# Editing a minibinder against an actinomycete helix-turn-helix regulator

The target was a helix-turn-helix transcriptional regulator from Actinomycetes, possibly a single domain of it. Its site comprised an exposed strand edge and neighbouring helices and loops, faced by two strands and a helix of the 81-residue binder.

Target sequence: MTEHEPTVDERLAALEEAIAELSTRRVAEPSSDPGDDQFWIVNELERQDLEVVTFAGRLEVPDAGPVHWQYGQGAAELAERDWSELAATMDALAHPVRLRLVQLVHCGVRTTAELQQQEGLGTTGQLHHHLRQLVAAGWLTSPRRGHYEVPATRVVPLLTIMLAATH

Starting binder: RRRRDDDLGFRIGLRPRDPDADDPSILVLILEIREGGDERVHERVAPVDEVEAVLRAEAARASPLIRLFLRSAIAALRDYR

Predicted complex (target, then binder):
Amino acid sequence: MTEHEPTVDERLAALEEAIAELSTRRVAEPSSDPGDDQFWIVNELERQDLEVVTFAGRLEVPDAGPVHWQYGQGAAELAERDWSELAATMDALAHPVRLRLVQLVHCGVRTTAELQQQEGLGTTGQLHHHLRQLVAAGWLTSPRRGHYEVPATRVVPLLTIMLAATH
Amino acid sequence: RRRRDDDLGFRIGLRPRDPDADDPSILVLILEIREGGDERVHERVAPVDEVEAVLRAEAARASPLIRLFLRSAIAALRDYR
């Protein structure tokens, strides 16, 4: 972490303050506008009488540029799917070191050399083992030896999983 | 409510093919739409204007929900121009 970046707690506090400020502004305004329709996705699903699970993301990814990702699937179809087939993909993330690795790579720490400089990632052999598991599950790719990135098509899904897990 | 015609799935993804390129954006488009047993798939590496044409053609024939997301993707193309 650089001296120029706020901590996670500082960023969360700033976000909570911004949300509170927006809520105060909405109460003070007498009429509706596009901002009053905060549930536009859910309202549209209700208008269509559809049971869909959906997520979307728009963000800048270092070395990949702006990424836009939108996904939706019928809730009944999702429930009927064999969830045991998802176990390997989820298991690849279900480890503190691997979660830290994908976070570091997402934030721009991309080379084996850079990753080896990070504390708490284990021995060099353990680091390579974790990276291979993440690549095998599709959470990372290695476009060239010693370099890793989160595939652009997986960035928003990854962050959606993290968002859902924060409860 | 549990009708087979209610099968619905979509994936819409956009990114530059090469974010370091000097030329106008060549995009990677991932577009999969499944509605009522009909499935339409586009995986294209193409200039922005061609991607826009694909998205607009699909929006013209999509249901209202899918059209909403396709229009959002069309608007997002300004990030690549």

All structures and outcomes here were computed, and none was measured experimentally.

## The paired strand and the second helix

Round 1 combined F10Y and Y80Q. Binder F10 lay against target Q70, Y71 and G72, while binder Y80 covered target P66 and hydrogen-bonded to its backbone. Our model suggested that the pair greatly hindered recognition. No reliable pose emerged to separate their effects.

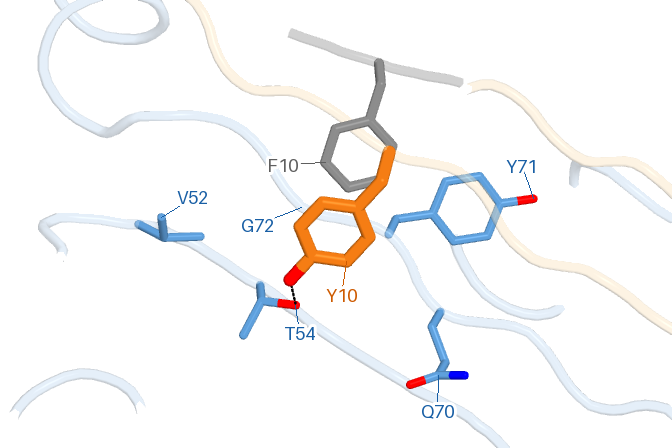
F10Y near target V52, T54 and Q70–G72, with the old side chain gray, the new one orange and target residues blue. Dashes in these pictures mark polar contacts in a single prediction; only those that persist from model to model count as bonds in the text.

Round 2 introduced L14H and P64S. Binder L14 shared a backbone hydrogen bond with target H68, and binder P64 grazed target Q48. The result was a steep decline in predicted binding. The complex was again too uncertain for contacts to explain why.

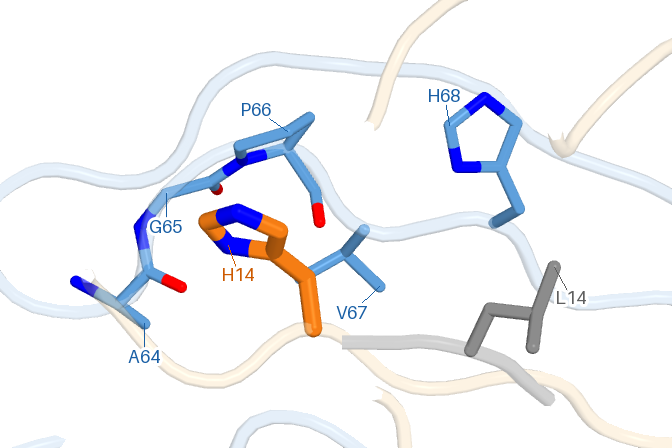
L14H, laid onto the earlier pose, near target A64–H68.

Round 3 tried F10Y alone, replacing the ring against target Q70–G72. On this prediction, binding became stronger, and the variant became the current lead. Tyrosine kept the packing and the backbone bond to target G72, adding a hydrogen bond to target T54, probably through its hydroxyl. Binder R3 also engaged target D49 and E51. This implicated Y80Q, alone or in combination, in round 1.

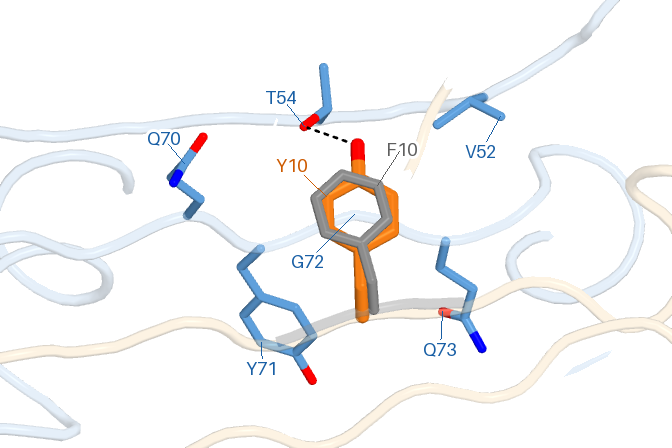
F10Y beside target V52, T54 and Q70–Q73.

Round 4 paired R15Y with F69H. Binder R15 rested on target A152, and binder F69 packed and made a backbone hydrogen bond at target Q70. The edits yielded a binder predicted to grip far more firmly, and both were carried forward. Y15 spread across target V67, A152 and T153, H69 added a hydrogen bond to target Q70, and binder Y10 reached target V52. Broader nonpolar cover or the new polar partner could have been responsible.

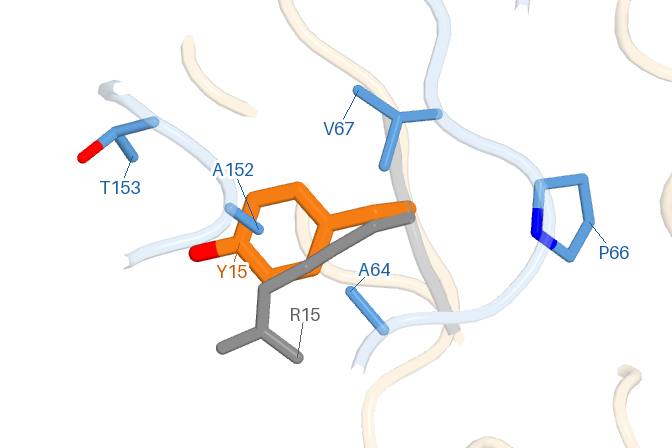
R15Y among target A64, P66, V67, A152 and T153.

Round 5 made Y10E, replacing a ring that touched target V52, T54, Y71 and G72. The model suggested that this severely impaired recognition. Glutamate kept the backbone pairing and hydrogen-bonded to target Q70, but lost the packing and the T54 bond, while binder R3 released target E51. A charged carboxylate probably suited this partly nonpolar patch poorly.

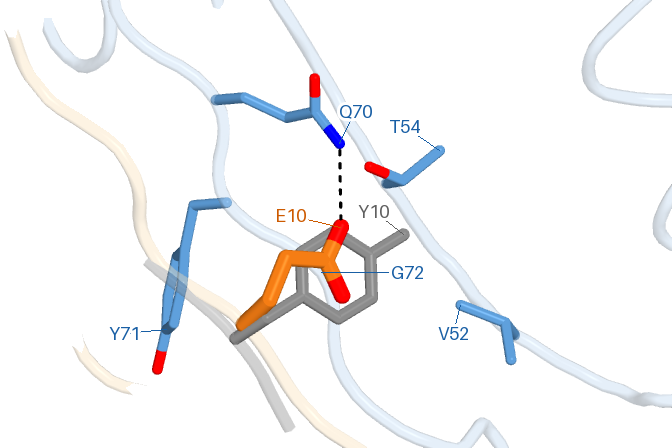
Y10E near target V52, T54 and Q70–G72.

## The amino-terminal loop and nearby contacts

Round 6 combined R4Y and L68F. Binder R4 touched target L50 and hydrogen-bonded to the backbone of target Q48, while binder L68 leaned on target W40 and E44. Together they brought a decline in predicted binding. F68 kept the same partners, but Y4 moved to target A76, and binder R3 and D5 lost hydrogen bonds. The displaced loop was a plausible cause.

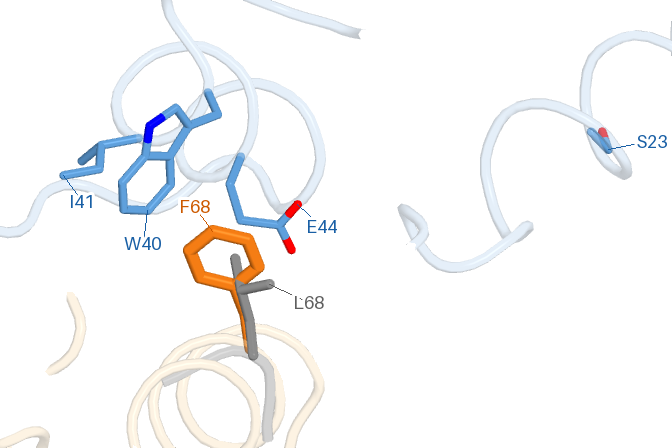
L68F near target S23, W40, I41 and E44.

Round 7 introduced D5E and L65T. Binder D5 hydrogen-bonded to the backbone of target E51, and binder L65 covered target L45 and L50. On this prediction, binding weakened. E5 found no lasting partner, T65 reached only L50, and binder R3 let go of target D49. Either a loosened loop or reduced hydrophobic cover could explain the loss.

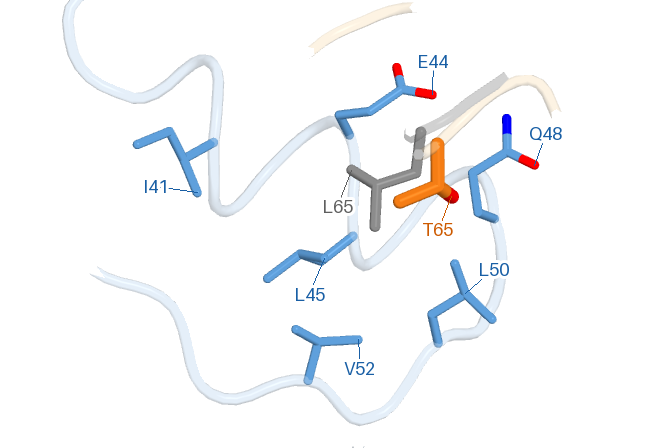
L65T facing target I41, E44, L45, Q48, L50 and V52.

Round 8 paired R3H with Y10I. Binder R3 formed salt bridges with target D49 and E51, and binder Y10 spanned target V52, T54, Y71 and G72. The resulting binder was expected to hold far less firmly. H3, shorter and mostly neutral, made no stable contact, and I10 kept only its backbone bond. Lost charge pairing and lost ring packing probably both mattered, though neither was isolated.

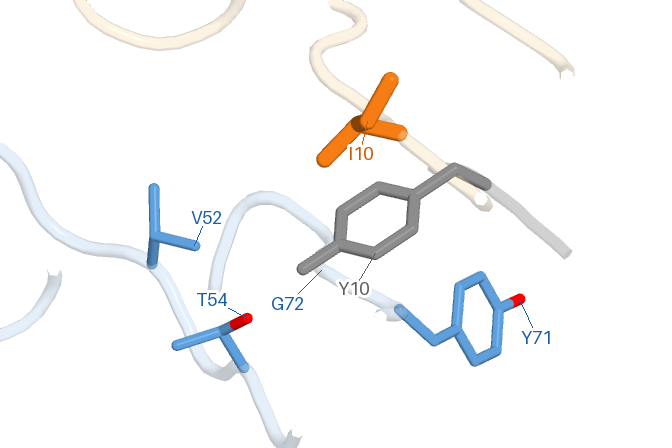
Y10I near target V52, T54, Y71 and G72.

## Along the strand edge

Round 9 combined L8A and Y15F. Binder L8 paired through its backbone with target G74, and binder Y15 lay on target V67, A152 and T153. Our model suggested that the edits hindered recognition. Both positions kept those contacts, so the local picture did not explain the result, although binder R3 and R4 lost interactions with target E51 and Q48.

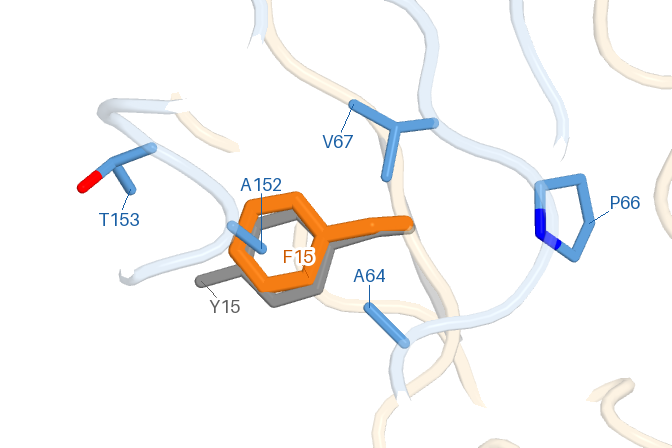
Y15F beside target A64, P66, V67, A152 and T153.

Round 10 made I12V. Binder I12 met target Q70 through both packing and a backbone hydrogen bond. With this edit came a drop in computed binding. Valine kept the bond but lost the packing, apparently falling short for want of one carbon.

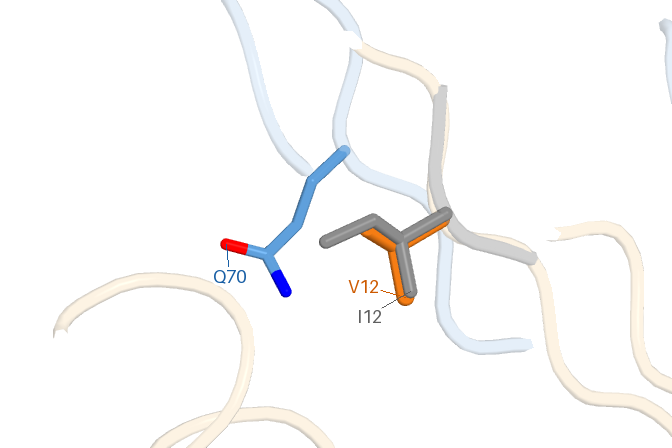
I12V opposite target Q70.

Round 11 introduced G9N and Y15R. Binder G9 only brushed target G72 and Q73, while binder Y15 covered target V67, A152 and T153. Binding was predicted to be much weaker. N9 hydrogen-bonded to target Y71, but R15 reached only target A152, and binder Y10 left target V52. This was consistent with the ring at 15 helping in round 4, though G9N may have contributed to the loss.

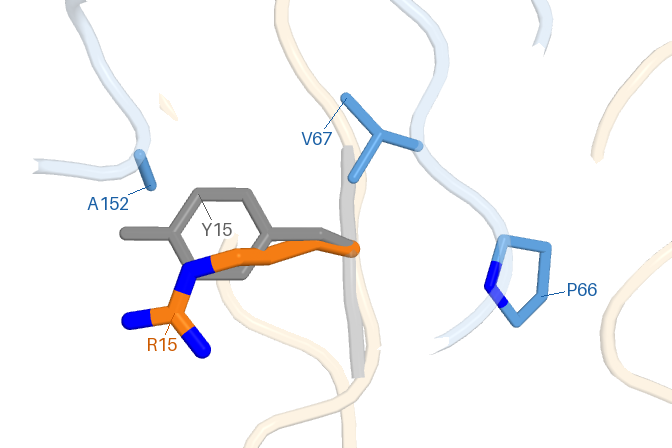
Y15R, with the old binder laid onto the new pose, near target P66, V67 and A152.

Round 12 made S72Q in the second helix, where binder S72 skimmed target H68 and Q70. It yielded a binder predicted to grip about as firmly, and the current lead stayed unchanged. Glutamine reached target W40, a contact that seemed to add little.

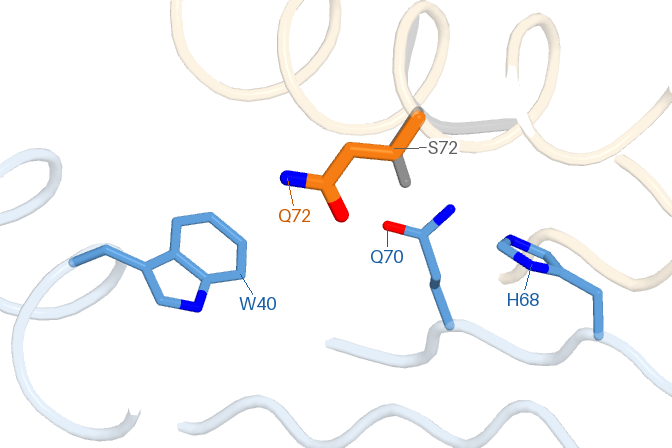
S72Q near target W40, H68 and Q70.

Round 13 made G13N, where binder G13 had scant contact with target H68 and W69. The model suggested greatly impaired recognition. Asparagine pressed against W69, binder R3 lost target D49 and E51, and binder R78 approached the similarly charged target R58. The added side chain may have crowded the strand and shifted the binder.

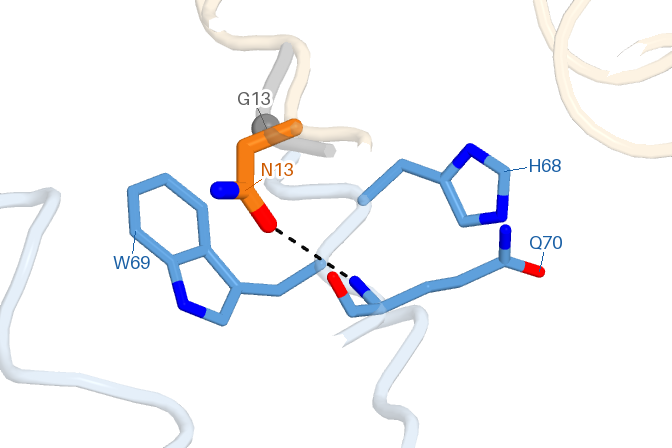
G13N beside target H68, W69 and Q70.

Round 14 paired D7N with I12F. Binder D7 sat near the likewise negative target E77, and binder I12 lay against target Q70. The pair produced a sharp fall in predicted binding. N7 removed the like charge and hardly met E77. F12 touched target H68 as well as Q70, but binder L14 lost its packing on H68 and binder H69 its backbone bond to Q70. The larger ring may have displaced its neighbours.

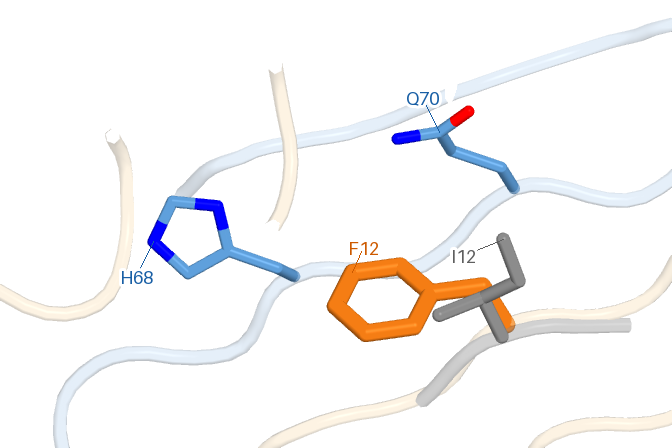
I12F against target H68 and Q70.

## Loop and strand margins

Round 15 combined R3Y and P64N. Binder R3 bridged to target D49 and E51, and binder P64 rested on target Q48. On this prediction, binding was weaker. Y3 had no persistent partner, N64 only grazed target E44, R47 and Q48, and binder R4 and D5 lost their hydrogen bonds to the target backbone. As in round 8, removing the positive charge may have unmoored the loop.

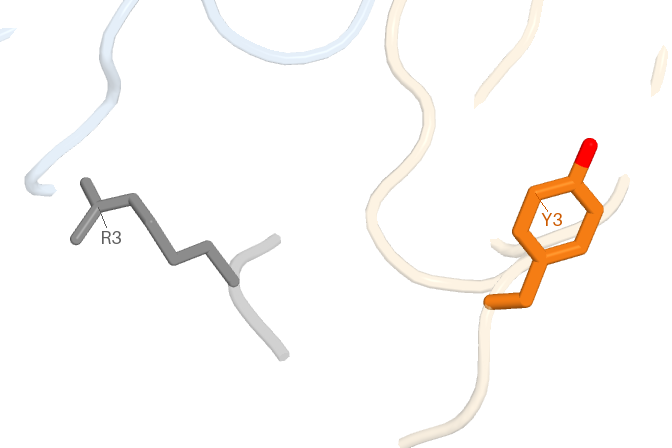
R3Y, with the old binder laid onto the new pose and no target residue close enough to draw.

Round 16 introduced G9L and A21S. Binder G9 lightly touched target G72 and Q73, and binder A21 had no regular target partner. The edits yielded a binder predicted to grip more firmly, and both were kept. L9 packed against target Y71, and binder R11 gained a hydrogen bond to that tyrosine. S21 remained out of contact, making leucine's cover of the ring the likelier, though unisolated, cause.

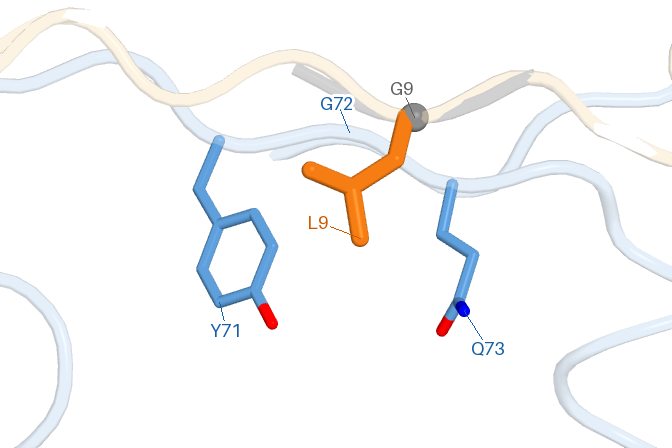
G9L beside target Y71, G72 and Q73.

## What the target wants from a binder

The best design carried G9L, F10Y, R15Y, A21S and F69H, and was predicted to bind far better than the start, with a confidently modelled interface.

Best binder: RRRRDDDLLYRIGLYPRDPDSDDPSILVLILEIREGGDERVHERVAPVDEVEAVLRAEAARASPLIRLHLRSAIAALRDYR

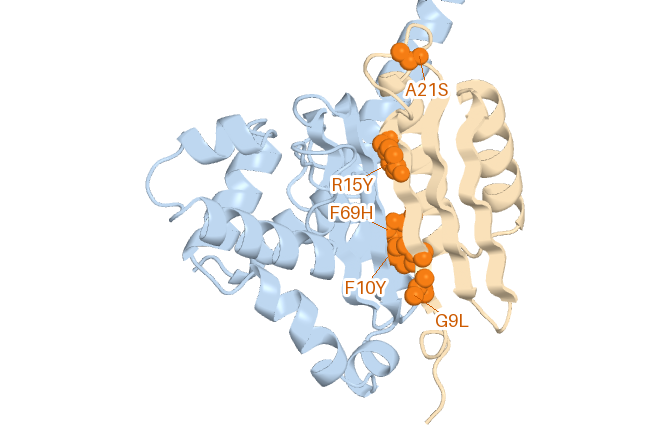
The final complex, with the target pale blue, the binder pale orange and side chains that differ from the start as orange spheres.

The predictions favored a strand whose positions 8, 10, 12 and 14 paired with the backbone of target G74, G72, Q70 and H68. Single edits gave the clearest preferences: tyrosine at 10 to pack and bond to target T54, isoleucine over valine at 12, and glycine over asparagine at 13.

Paired edits pointed less certainly to leucine at 9 against target Y71, tyrosine at 15 over target V67 and A152, histidine at 69 for target Q70, leucine at 65 on target L45 and L50, and tyrosine at 80 on target P66. They also favored keeping binder R3, R4 and D5 along target Q48–E51.

The models argued against losing the ring at 10, adding bulk at 12 or 13, and removing the positive charge at 3. A new contact seldom paid when established ones were lost along with it.